The target was a bacterial nucleotidyltransferase domain-containing protein.

Target sequence: MIKQKYQKELNKLSKQIIENYKPEKIILFGSLANGKIGEDSDIDLLVVKNTKKDYWQRVKDISKAIGNISIDVPKDIINITPKELKHRLSIGDYFVKDIINHGKVIYEKH

Starting nanobody, numbered sequentially along the chain: EVQLVESGGGLVQAGGSLRLSCVASGITYRFYVAAWYRQPPGNERDWVATILDDDTFYADSVKGRFTVSRDNAKNTLYLQMNSLEPEDTATYYCWDVEFFIWGQGTLVTVSS

Predicted structure:
Amino acid sequence: MIKQKYQKELNKLSKQIIENYKPEKIILFGSLANGKIGEDSDIDLLVVKNTKKDYWQRVKDISKAIGNISIDVPKDIINITPKELKHRLSIGDYFVKDIINHGKVIYEKH
Amino acid sequence: EVQLVESGGGLVQAGGSLRLSCVASGITYRFYVAAWYRQPPGNERDWVATILDDDTFYADSVKGRFTVSRDNAKNTLYLQMNSLEPEDTATYYCWDVEFFIWGQGTLVTVSS
């Protein structure tokens, strides 16, 4: 029951991002990626897009891409460029390494 | 406890076709958000395709050759693989957002 709700919300959120933001990659991480869904679970997405816009401009663009759809569960959307991703990995960012190693790619363009 | 079981792999010549199956054992289950991955020998697991309800998305390397589908009456997710190339050789895994354990996978070997 609770897992079906998260599946529907993940479907809606992912489609809006794919269609309107047009990223290169979306990686699901956190509890939904590893199947440990509880009452406090978030939809956790890492969204990778090659762009010269800074982080906050990308946050605004993603917010516009999601638009007015109702997402009934907590979500945590982290955005990054391929260059930033490579840099974070090179300096040993454990959070980013964990996402790459244990996350589930659900969409990749290219 | 439910597990995903992959099957349908085997040895096939280049240009051939295979259909892989993924079954949620012991339950009636509708695949809604699910994906296929593959792990070539000695390499990391790569994304192949995703189904989001009625929409499908594919890695560029397989687009036009592979098709994801499902049969809810059989509780089965499929990966139809056509025009197979030696580079498609890998162990194939299915994943569904409901389940958190990788199965054993099904080995596909494409000979030249």

Every structure and every effect on binding described here was computed; none was measured in the laboratory.

## Mutant 1: Y32N and L52F

The first mutant carried two swaps, Y to N at position 32 in CDR1 and L to F at position 52 in CDR2. In the template, the starting nanobody, Y32 lay against the target's Q7, K8 and N11 and hydrogen-bonded to N11. L52 sat over the target's K15 and made a hydrogen bond to it through its own backbone.

The pair was predicted to impair binding severely, so the template stayed as it was. The model could not place the mutant reliably, leaving no new contacts to read. One possible reason is size, since phenylalanine is bulkier than leucine, but the two swaps were not separated.

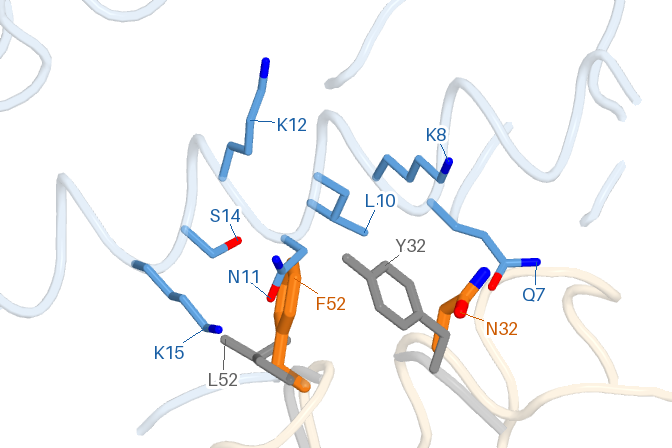
Y32N and L52F laid onto the template's pose, with the old side chains in gray, the new ones in orange and target residues including Q7, N11 and K15 in blue. Here and below, any dashes link polar atoms that lie close in one sampled model; the text goes by what most predictions agree on, which may be fewer bonds.

## Mutant 2: Y32L and F57L

The next mutant combined Y to L at position 32 with F to L at position 57 in CDR2. Y32 still had its contacts with Q7, K8 and N11 of the target, including the hydrogen bond to N11. F57 lay against the target's I18 and Y107.

This mutant was expected to be a far weaker binder, and the template was kept. Its placement on the target was too uncertain to interpret. Leucine's side chain cannot hydrogen-bond as tyrosine's can, and it lacks the aromatic ring of phenylalanine; either loss may have mattered.

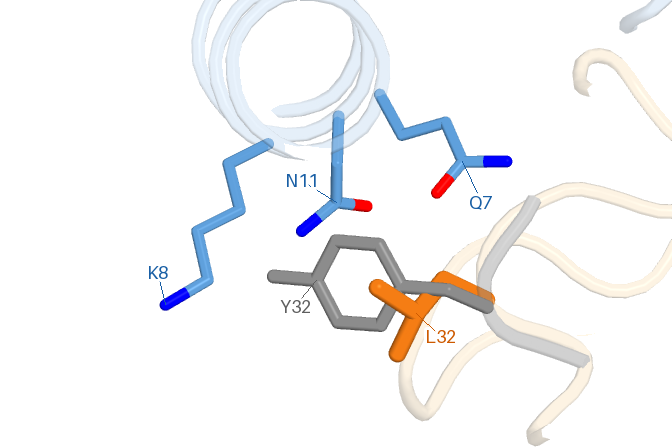
Y32L beside the target's Q7, K8 and N11.

## Mutant 3: L52E

Here a single swap, L to E at position 52, replaced a nonpolar CDR2 side chain with an acidic one. L52 covered the target's K15, and its backbone hydrogen-bonded to the same lysine.

The swap was predicted to hurt binding badly, and the template did not change. Again no dependable pose came out. The contacts don't explain this well, because an acid near K15 might have been expected to help. A tentative reading is that the spot suits a nonpolar side chain better than a charged one.

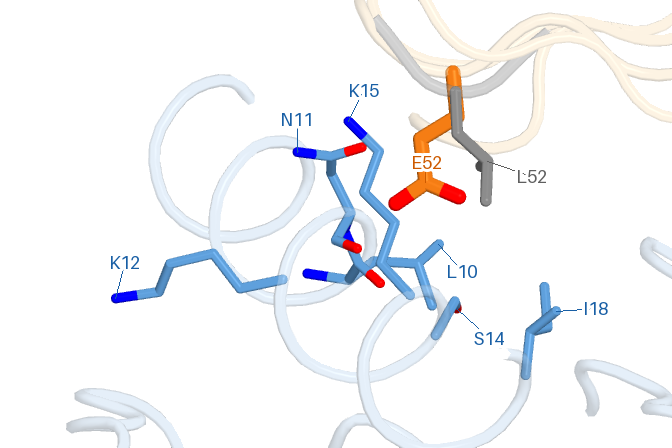
L52E laid onto the template's pose, near the target's N11, S14, K15 and I18.

## Mutant 4: L52H and F100M

This mutant paired L to H at position 52 with F to M at position 100 in CDR3. L52 had the same contacts with K15 as before, while F100 rested on the target's N34 and G35.

Binding was expected to become much weaker, so the template went forward unaltered. The modelled complex was not trustworthy enough to show what either new residue touched. Histidine is more polar than leucine, which may have suited position 52 poorly, but the effect of F100M cannot be told apart from it.

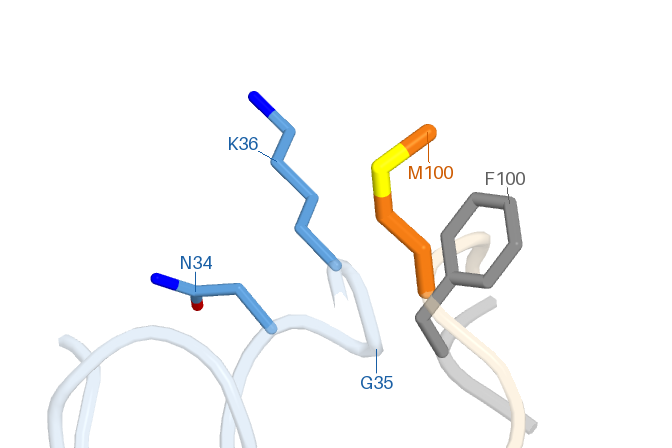
F100M beside the target's N34, G35 and K36.

## Mutant 5: F99S and F100R

Two neighboring CDR3 residues changed together, F to S at position 99 and F to R at position 100. F99 had no lasting contact with the target, and F100 lay against N34 and G35.

The pair was predicted to improve binding greatly and became the new template. R100 hydrogen-bonded to the target's backbone at S31 and K36 and lay along L32 and I37, while S99 only grazed I37. Nearby, V33 gained contact with the target's L10 and V97 with its L32, although Y29 and Y32 lost their hydrogen bonds to Q7 and N11. Arginine is long and can form several hydrogen bonds, which probably helped, but the share owed to F99S is unknown.

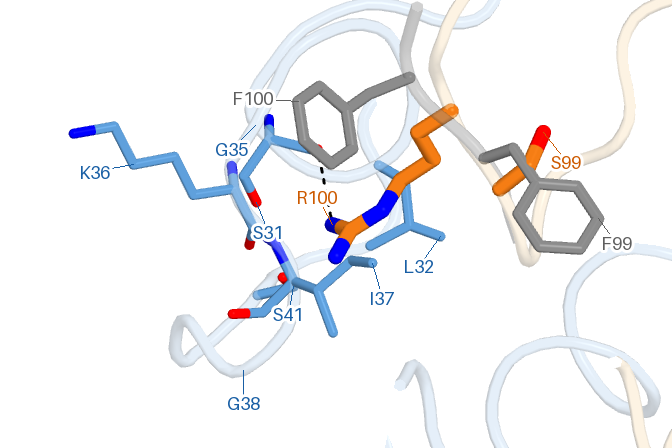
F99S and F100R near the target's S31, L32, K36 and I37.

## Mutant 6: E98G

The swap was E to G at position 98 in CDR3. In the new template, E98 touched the target's M1 and I2, and its side chain hydrogen-bonded to Q7 and to the backbone of I2.

Despite the contacts at stake, E98G was expected to give a stronger binder, and it was carried forward. G98 paired with I2 through a hydrogen bond between the two backbones. Y29 now lay against the target's M1, and R100 reached I2. Glycine has no side chain, so it probably let the two chains come together more easily.

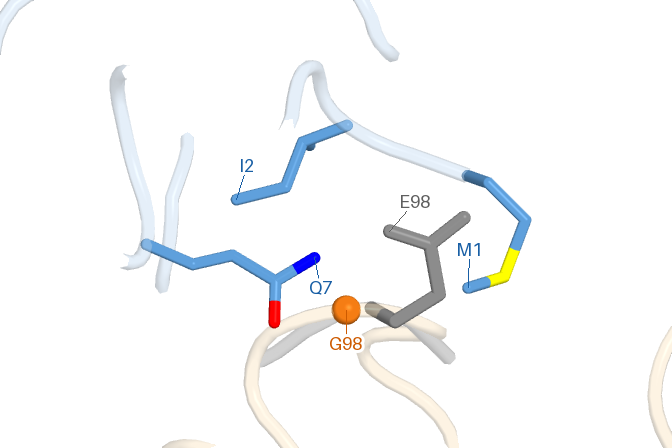
E98G beside the target's M1, I2 and Q7.

## Mutant 7: V33L

This mutant tested V to L at position 33 in CDR1, a slightly larger nonpolar residue. V33 lay against the target's L10 and N11.

Binding was predicted to stay essentially level, so the template was retained. L33 kept L10 and exchanged N11 for I106. T50 moved its hydrogen bond from the target's I106 backbone to that of V105, Y37 gained contact with K104, and W47 lost I106 and Y107. These gains and losses may simply have balanced.

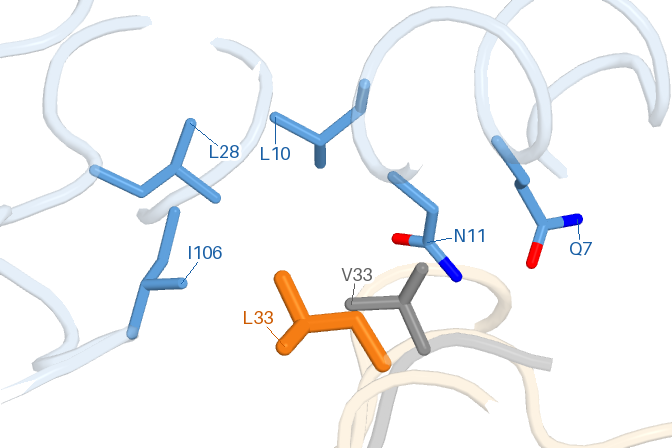
V33L near the target's L10, N11 and I106.

## Mutant 8: G98R

Position 98 changed again, this time from G to R. The template's G98 had no side chain to offer, but its backbone was hydrogen-bonded to that of the target's I2.

The swap was predicted to weaken binding drastically and was not kept. R98 lost the bond to I2 and made only slight contact with Q7. Y29 also came away from M1, L52 lost its backbone hydrogen bond to K15, and D60 lost its hydrogen bond to the backbone of H110. Arginine's positive charge near the target's K3 may have added to the problem; bulk alone is a weaker explanation, since the earlier template had tolerated glutamate here.

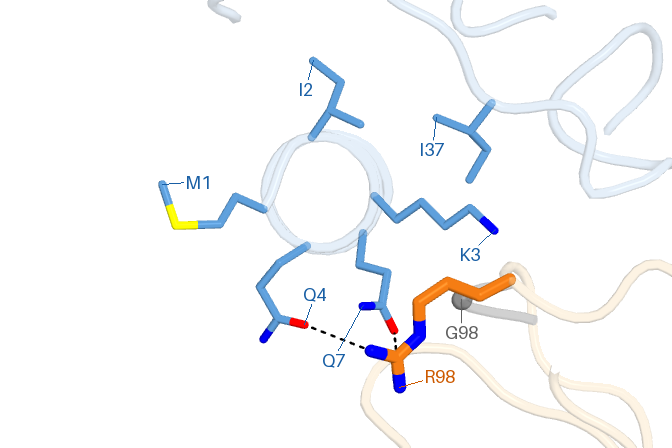
G98R near the target's I2, K3 and Q7.

## Mutant 9: Y58Q

At position 58, at the edge of CDR2, Y was replaced by Q. Y58 had only a marginal contact with the target's E108.

No real change in binding was predicted, and the template stood. Q58 made no lasting contact at all. Little had been resting on this side chain, which likely explains why losing its ring mattered so little.

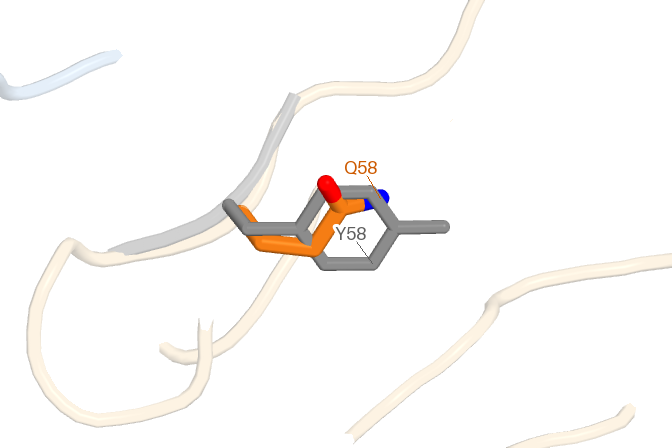
Y58Q, with no target residue close enough to be drawn.

## Mutant 10: V33H

Another swap at position 33 replaced V with H. As before, V33 lay against L10 and N11 of the target.

This mutant was expected to bind far less well, and the template was left alone. The model gave no pose firm enough to show where H33 would go. Histidine is polar, and it probably fits poorly beside the nonpolar L10, where both valine and leucine had been accepted.

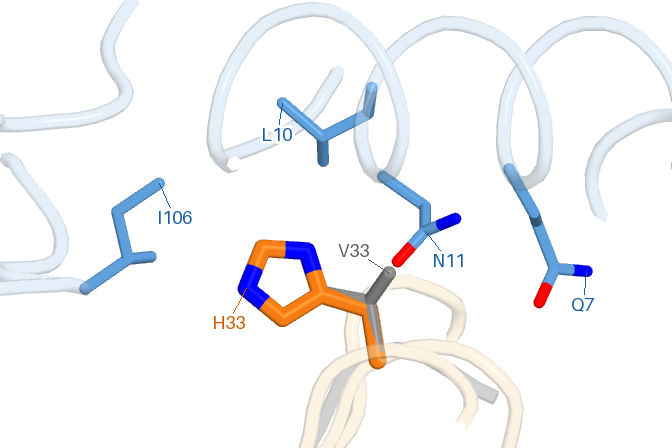
V33H laid onto the template's pose, near the target's Q7, L10, N11 and I106.

## Mutant 11: L52S, D54M, F57I and V97L

Four swaps came together: L to S at position 52, D to M at 54, F to I at 57, all in CDR2, and V to L at 97 in CDR3. L52 touched the target's S14 and K15 and kept its backbone hydrogen bond to K15. D54 was only just within reach of K15, F57 covered I18 and Y107, and V97 lay against Q7 and L10.

The set was predicted to damage binding heavily, so the template was unchanged. Its position on the target could not be settled. L52S and F57I both removed nonpolar bulk from the interface, a plausible cause, but no single swap can be blamed.

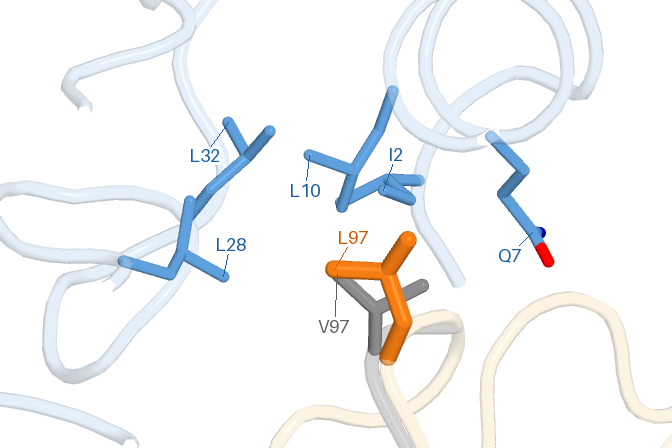
V97L laid onto the template's pose, near the target's Q7, L10 and L32.

## Mutant 12: G98N and S99P

In CDR3, G to N at position 98 was joined by S to P at position 99. G98 held the backbone pairing with the target's I2, and S99 made faint contact with M1.

The double mutant was expected to be a much poorer binder and was dropped. It did gain contacts: N98 touched K3 and I37 and hydrogen-bonded to K3 through its backbone, Y29 also hydrogen-bonded to K3, and D96 formed a salt bridge with it. In exchange, the I2 pairing was gone, along with contacts from Y29 to M1, L52 to S14 and W95 to A33. Losing the I2 pairing is the likeliest reason, though proline's rigidity may also have played a part.

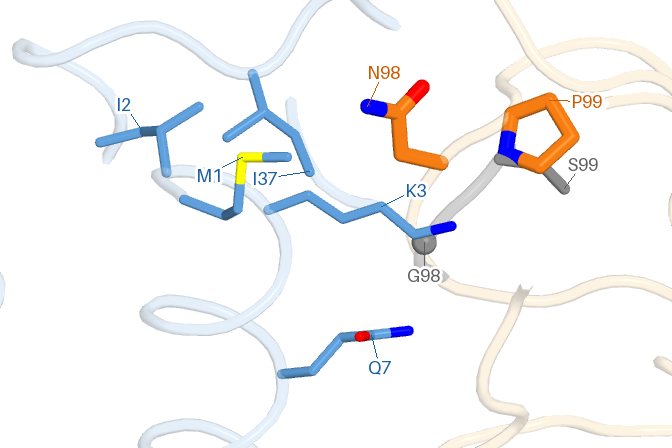
G98N and S99P near the target's M1, I2, K3 and I37.

## Mutant 13: Y29S, Y32E, D55K and R100N

This mutant spread four swaps over all three loops: Y to S at 29, Y to E at 32, D to K at 55 and R to N at 100. Y29 lay on the target's M1, and Y32 on Q7, K8 and N11. D55 formed a salt bridge with K15, though it also sat near the like-charged E19. R100 hydrogen-bonded to the backbone of S31 and G35 and touched I2, L32 and I37.

A large loss of binding was predicted, and the template survived. No reliable arrangement emerged. D55K would have set a positive charge near K15, which probably hurt, but the other three swaps also removed established contacts.

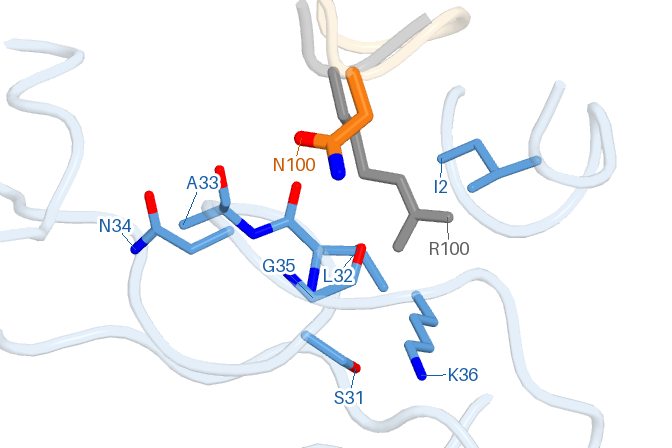
R100N laid onto the template's pose, near the target's S31, L32, G35 and K36.

## Mutant 14: D53Y and F57L

Two CDR2 swaps were paired, D to Y at position 53 and F to L at position 57. D53 made light contact with the target's N11 and K15, while F57 lay against I18 and Y107.

The pair was expected to hurt binding severely, so the template remained. The model was again unsure where the nanobody would sit. D53Y removed a negative charge close to K15, and F57L removed an aromatic ring; the result does not say which mattered more.

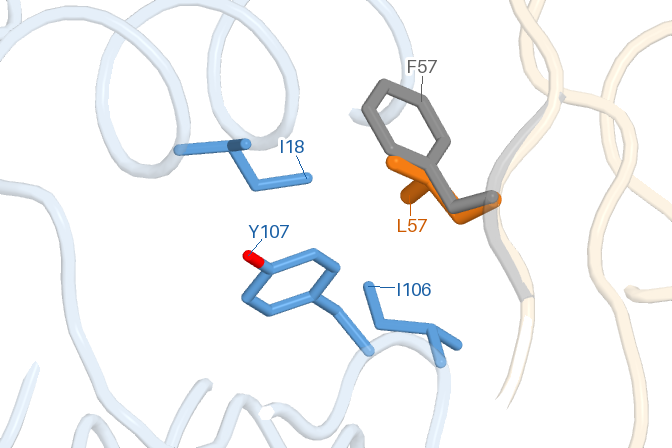
F57L laid onto the template's pose, near the target's I18, I106 and Y107.

## Mutant 15: Y58F

A second swap at position 58 replaced Y with F, removing only the hydroxyl group. Y58 still did no more than brush E108 of the target.

Predicted binding was practically unchanged, and the template was kept. F58 had the same slight contact with E108. The hydroxyl was probably doing no important work at the interface.

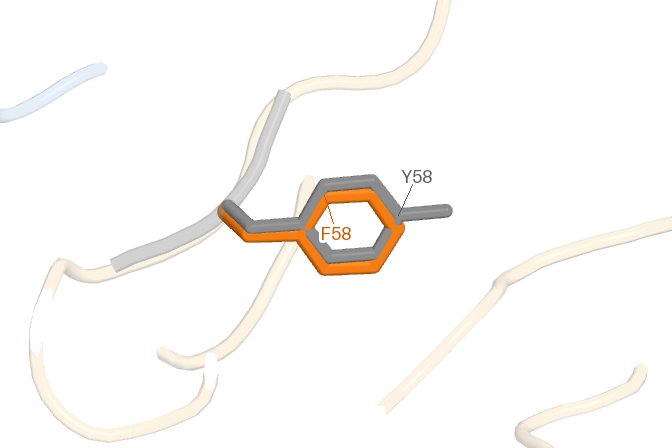
Y58F, with no target residue close enough to be drawn.

## Mutant 16: R30D, Y32S, V33L and D55M

Three CDR1 swaps, R to D at 30, Y to S at 32 and V to L at 33, were joined by D to M at 55 in CDR2. R30 had no stable contact with the target. Y32 covered Q7, K8 and N11, V33 met L10 and N11, and D55 had its salt bridge with K15 and its unfavorable neighbor E19.

The combination was predicted to improve binding and became the new template. S32 hydrogen-bonded to Q7 and N11, L33 touched L10 and I106, M55 still covered K15, and D30 came near Q7. L52 also reached N11. V33L alone had made little difference, so the gain probably came from the other swaps or from the combination. Removing D55's charge near E19 may have helped offset the lost salt bridge.

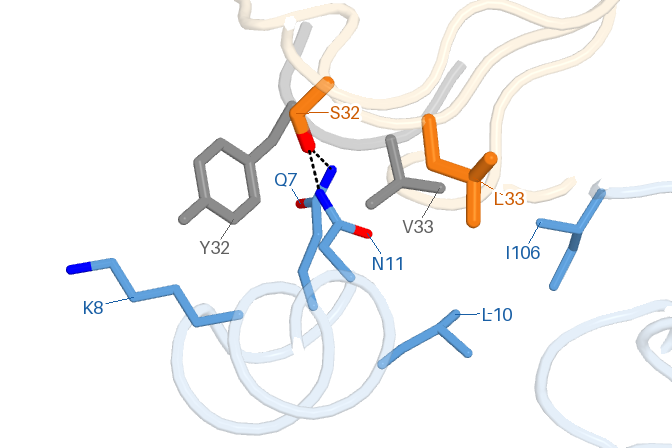
Y32S and V33L near the target's Q7, L10, N11 and I106.

## Mutant 17: Y29G, D53S, F57Y and S99G

The last mutant combined Y to G at 29, D to S at 53, F to Y at 57 and S to G at 99. Y29 lay on the target's M1. D53 now hydrogen-bonded to N11 and formed a salt bridge with K15, F57 covered I18 and Y107, and S99 lightly met M1 and I37.

Binding was predicted to fall sharply, so the template held. The whole nanobody shifted on the target. G29 lost M1, S53 touched N11 but had no bond to K15, and L52 also left K15. Y57 kept both of F57's contacts, and G99 only skimmed A33 and N34. The lost charge pairing with K15 is a likely contributor, but not an isolated one.

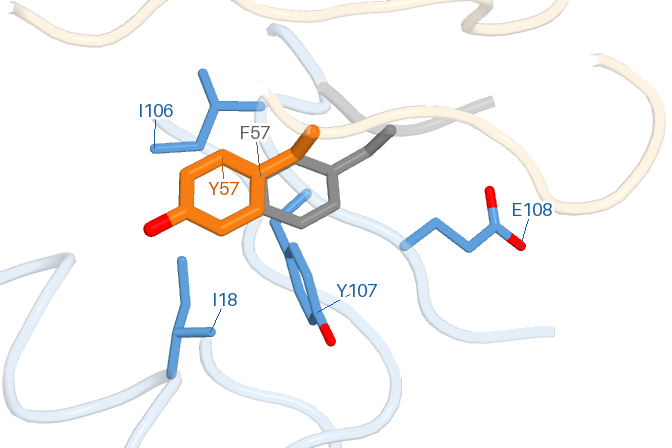
F57Y near the target's I18, I106, Y107 and E108.

## Best design

The best design was mutant 16, predicted to be a far stronger binder than the starting nanobody. It carried R30D, Y32S, V33L, D55M, E98G, F99S and F100R.

Final sequence: EVQLVESGGGLVQAGGSLRLSCVASGITYDFSLAAWYRQPPGNERDWVATILDDMTFYADSVKGRFTVSRDNAKNTLYLQMNSLEPEDTATYYCWDVGSRIWGQGTLVTVSS

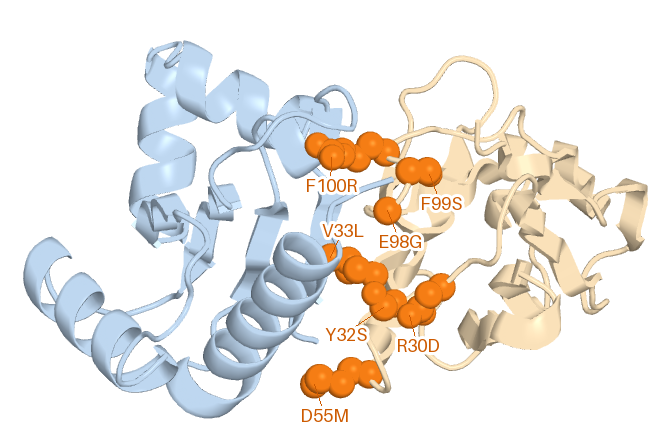
The whole final complex, with the target in pale blue, the nanobody in pale orange and the side chains that differ from the start as orange spheres.

## What this target wants from a binder

The predictions favor a nonpolar CDR2 patch with an acid beside it. Leucine at 52 covers N11 and K15, and every replacement tried there lost, though only glutamate was tested alone. An aromatic at 57 suits I18 and Y107; leucine and isoleucine appeared only in losing combinations. Aspartate at 53 can pair with K15. Position 55 accepted methionine, while lysine there risks repulsion.

In CDR1, position 33 wants a modest nonpolar residue against L10, not histidine. Serine at 32 can hydrogen-bond to Q7 and N11, but its own benefit was never isolated. Tyrosine at 29 covers M1, and both mutants that removed it lost, each with other swaps.

In CDR3, glycine at 98 is the clearest preference, as it allows backbone pairing with I2; arginine there is best avoided. Arginine at 100 reaches the backbone of S31 and lies along L32 and I37, although its gain arrived together with F99S. Position 58 appears free to vary. Y37 and T50, which hydrogen-bond to the backbone of V105, were never changed, so keeping them is the cautious choice.